Gripping a site made almost entirely of loops means accommodating nonpolar side chains, exposed backbone and charges of both signs, all close together. That is the problem this N-formylglutamate amidohydrolase from Hyphomicrobiales poses for a nanobody.

Target sequence: MTSPLRTSSIGLLTGGDPPPVGLHNGEASSPFLIICDHAGNAVPAALAGLGLPQSELDRHIGVDIGILGVSKGLSDHLQAPLIFQRYSRLVAECNRRLDSPSFMTPISDGTLVPANQDPAADDRQARIREIVEPYHAEISGRIDHRLAAGLPLILVSMHSFTPSLRAAPAPRPWHIGLCYHHNRHFSDLVLDELAHQRDLVIGRNEPYGVNMAEDYSVPVHGEERRLPYVEFEIRQDLIADASGQAAWAERLAPVLSAAHARLAMESGR

Starting nanobody: EVQLVESGGGLVQAGGSLRLSCVASGIDISGHSLAWYRQPPGNERDWVATIYEEITVYADSVKGRFTVSRDNAKNTLYLQMNSLEPEDTATYYCWDFDDRIWGQGTLVTVSS

However plausible they look, all structures and binding effects here are computed, not measured. Numbering is sequential along each chain, with no antibody scheme. Each step mutates the reference, meaning the best design so far.

Initially, the binder's Y37, W95, F97 and W102 surround target P101, while its S33, Y52 and F97 meet target I107.

The first step combines S30M with Y52W and is predicted to impair binding. In the reference, binder S30 grazes target A167, and Y52 rests against target I107 and G110. The variant cannot be placed reliably, so there are no new contacts to explain the loss or assign it to either mutation.

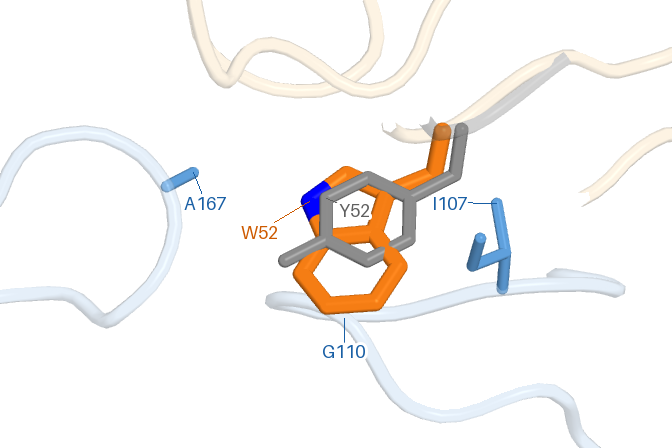
Y52W, with the old side chain gray, the new one orange, and target I107, G110 and A167 blue. In every panel, a dashed line is a polar contact in that particular model; the text follows the consensus of the predictions, so the two can differ.

G31Q with F97L also comes out behind in the prediction. Binder G31 only brushes target A167, whereas F97 in CDR3 lies against target P101, P106 and I107. Leucine may cover these less well than a flat ring, but the variant has no dependable pose, and G31Q could also be responsible.

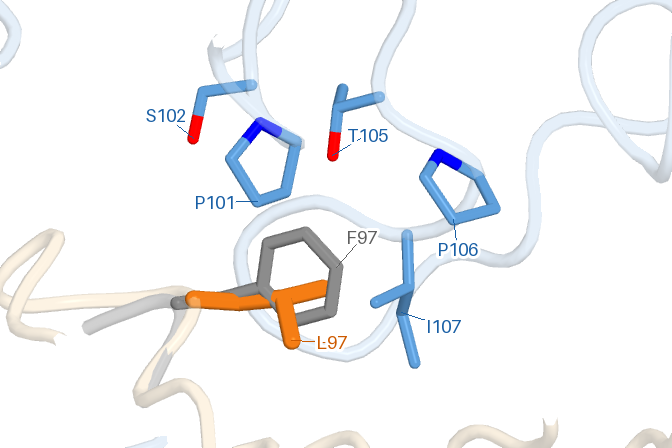
F97L, overlaid on the earlier design's pose, near target P101, P106 and I107.

T50I with V57L, both in CDR2, is predicted to improve binding and becomes the reference. Threonine hardly reaches target P106 and I107, while isoleucine sits against both, plausibly a better match for their hydrocarbon surfaces. Position 57 gives up target L112 but keeps Q117, and the binder's framework W47 now touches Q117 and hydrogen-bonds to its backbone.

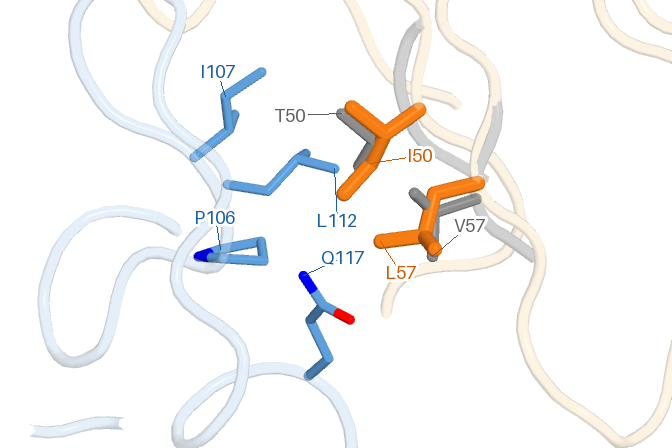
T50I and V57L beside target P106, I107, L112 and Q117.

Next, I50T with E53G is predicted to bind far worse. The restored threonine lets go of target P106 and I107, and binder W47 and L57 lose their hold on target Q117. Position 53 has no lasting contact before or after. This suggests that the isoleucine matters, although glycine could also loosen CDR2.

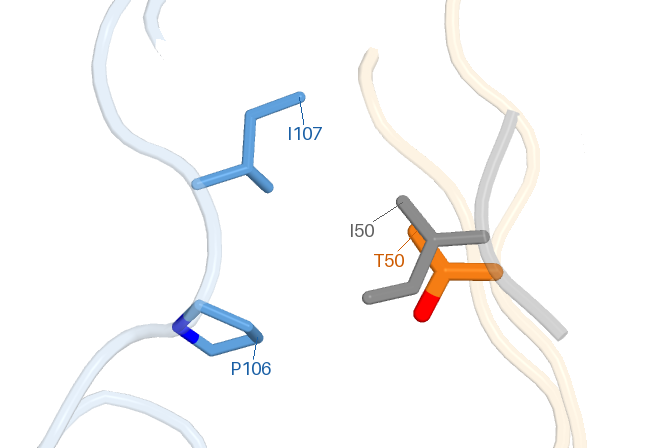
I50T beside target P106 and I107.

The pairing of S33T and F97L is far inferior by the score. Beforehand, binder S33 touches target I107, and F97 covers target P106 and I107; afterwards, no convincing complex emerges. Both variants containing L97 have now lost, which casts suspicion on removing the ring without isolating its effect.

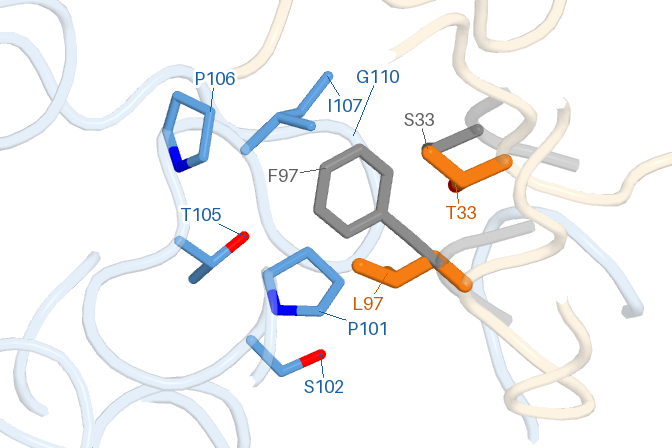
S33T and F97L with target P101, P106, I107 and G110.

S33T with Y52F comes out ahead in the prediction, and both mutations are carried forward. In CDR1, T33 keeps serine's contact with target I107. The ring at 52, now without its hydroxyl, stays on target G110 and trades I107 for A167. That seating may suit it better, though threonine's extra methyl could contribute too.

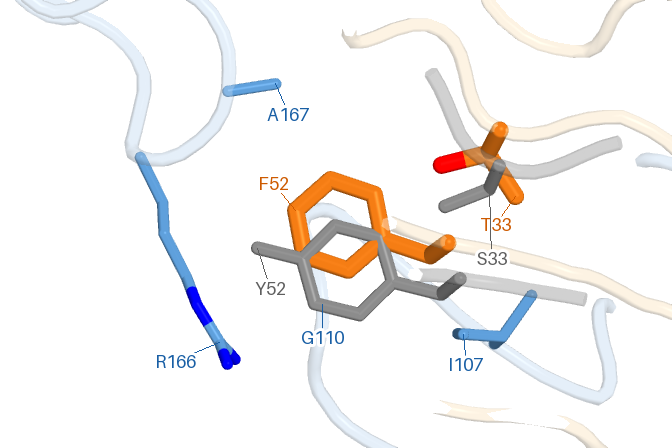
S33T and Y52F among target I107, G110, R166 and A167.

Introducing L57M and R100W is predicted to diminish binding sharply. In the reference, L57 touches target L112 and Q117. Binder R100, despite lying near the target's positive R96, forms a salt bridge with target D215 and hydrogen bonds with G209 and N211. Tryptophan cannot supply that salt bridge, a possible cause of the loss, but the variant's placement is too uncertain to tell.

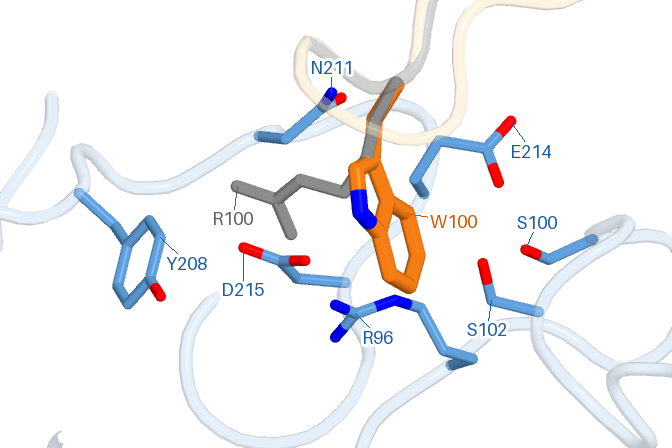
R100W, overlaid on the earlier design's pose, near target R96, N211 and D215.

T33S with I50V comes out far behind in the prediction. Binder T33 and I50 both lean on target I107, with I50 also reaching P106, and each mutation removes a carbon. Thinner nonpolar coverage is a reasonable guess, though no trustworthy pose supports it.

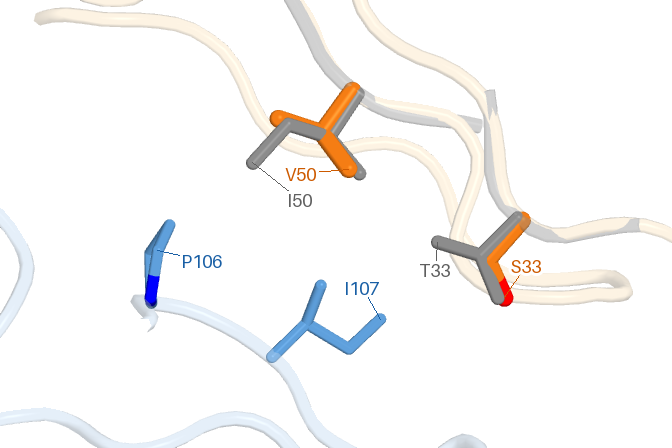
T33S and I50V, overlaid on the earlier design's pose, beside target P106 and I107.

With E53D and W95R, the nanobody is predicted to bind much worse. Position 53 loses only a glancing contact with target A167. Binder W95 lies against target P101 and E214, and arginine still touches the proline while forming a salt bridge to the glutamate. Attractive as that looks, a charge pair may not repay the cost of shedding water and losing a broad ring.

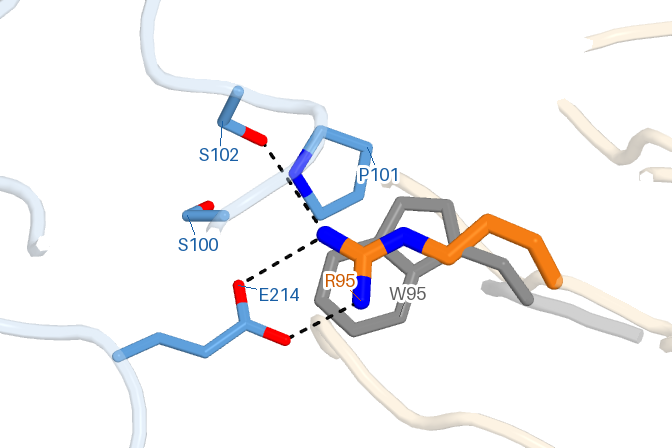
W95R near target P101, S102 and E214.

Combining W95R with F97S is predicted to impair binding severely. The salt bridge to target E214 appears again, but serine abandons phenylalanine's contacts with target P101 and I107. Binder T33 also leaves I107, and the hydrogen bonds from W47 to target Q117 and from R100 to target N211 disappear. Removing both rings seems to unsettle the wider interface.

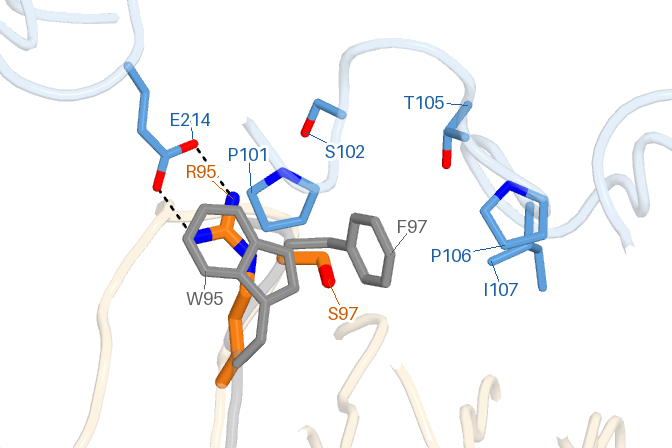
W95R and F97S with target P101, P106, I107 and E214.

F52N with D99K is inferior by the score. Asparagine merely skims target I107, where phenylalanine covered G110 and A167, while position 99 stays marginal to target N211 with either charge. Binder I55 picks up target I107, but L57 loses target L112. The missing ring is the likelier cause.

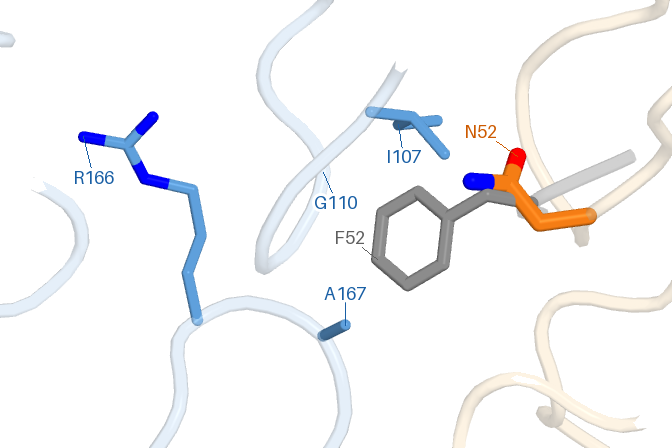
F52N near target I107, G110, R166 and A167.

D28S with F52W is predicted to boost binding, making this the new reference. Neither residue at 28 holds a target contact. Tryptophan keeps target G110 and A167 and extends to D109 and R166, while binder E53 settles against A167 and T33 slips from target I107. The larger ring probably helps by spanning two target loops. W52 also appeared in the losing first step, so the accompanying mutation or the surrounding residues seem to matter.

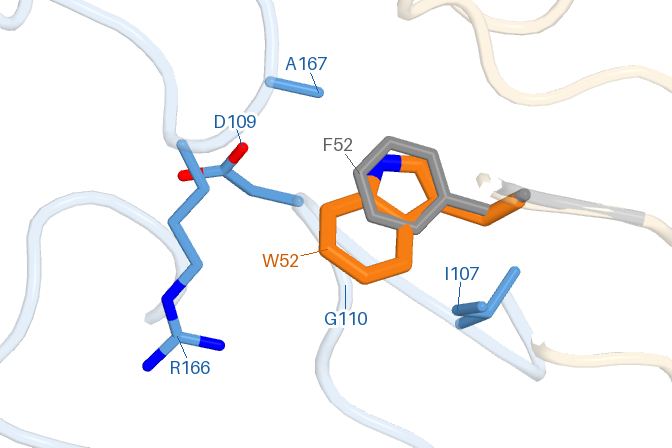
F52W among target D109, G110, R166 and A167.

The prediction puts E53V with W95F behind the reference. Valine retains little of glutamate's contact with target A167, while the smaller ring at 95 still meets target P101 and E214. Binder F97 gains packing against target P106, and R100 against target R96 and N211, but W47 loses its packing against target Q117. These mixed changes do not clearly explain the result.

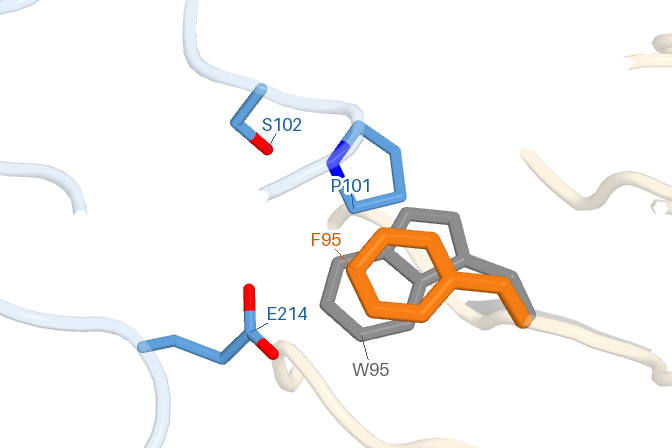
W95F beside target P101, S102 and E214.

T33I with W52L is predicted to diminish binding greatly. In the reference, T33 scarcely meets target I107, whereas W52 spreads across target D109, G110, R166 and A167. The variant finds no reliable position. Leucine may be too small for that span, or isoleucine may crowd position 33.

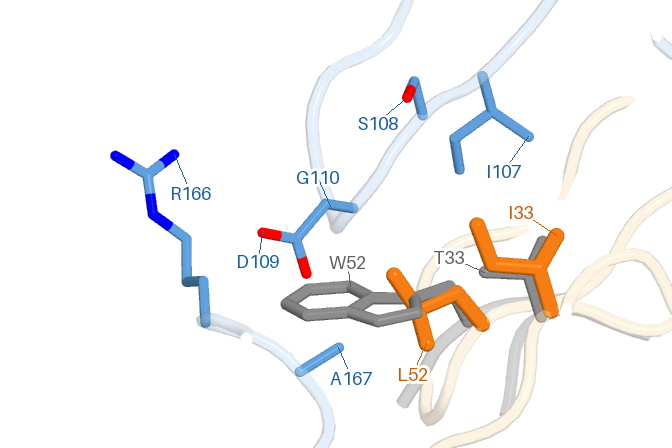
T33I and W52L with target I107, D109, G110, R166 and A167.

The best design overall carries D28S, S33T, T50I, Y52W and V57L. It is predicted to bind far better than the start, with a confidently modelled interface.

Final nanobody: EVQLVESGGGLVQAGGSLRLSCVASGISISGHTLAWYRQPPGNERDWVAIIWEEITLYADSVKGRFTVSRDNAKNTLYLQMNSLEPEDTATYYCWDFDDRIWGQGTLVTVSS

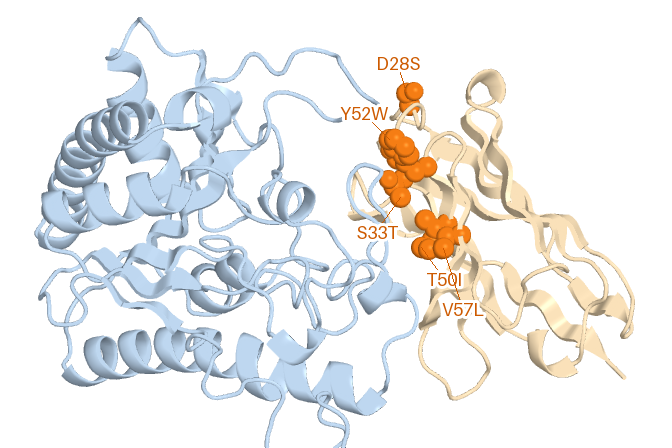
The final complex, with the target pale blue, the binder pale orange and the mutated side chains as orange spheres.

For this target, the predictions favor an aromatic cluster around its P101, supplied by binder Y37, W95, F97 and W102. In CDR2 they favor isoleucine at 50 against target P106 and, in that setting, tryptophan at 52 reaching from target D109 and G110 to R166 and A167. Binder W47 and L57 hold target Q117, while R100 offers a positive charge to target D215 and W102 a hydrogen bond to target E214.

Because the mutations come in pairs, individual preferences remain inferences. Still, the predictions argue against shrinking position 50, removing the rings at 52 or 97, replacing R100 with an uncharged aromatic, or trading W95 for arginine, even when that adds a salt bridge.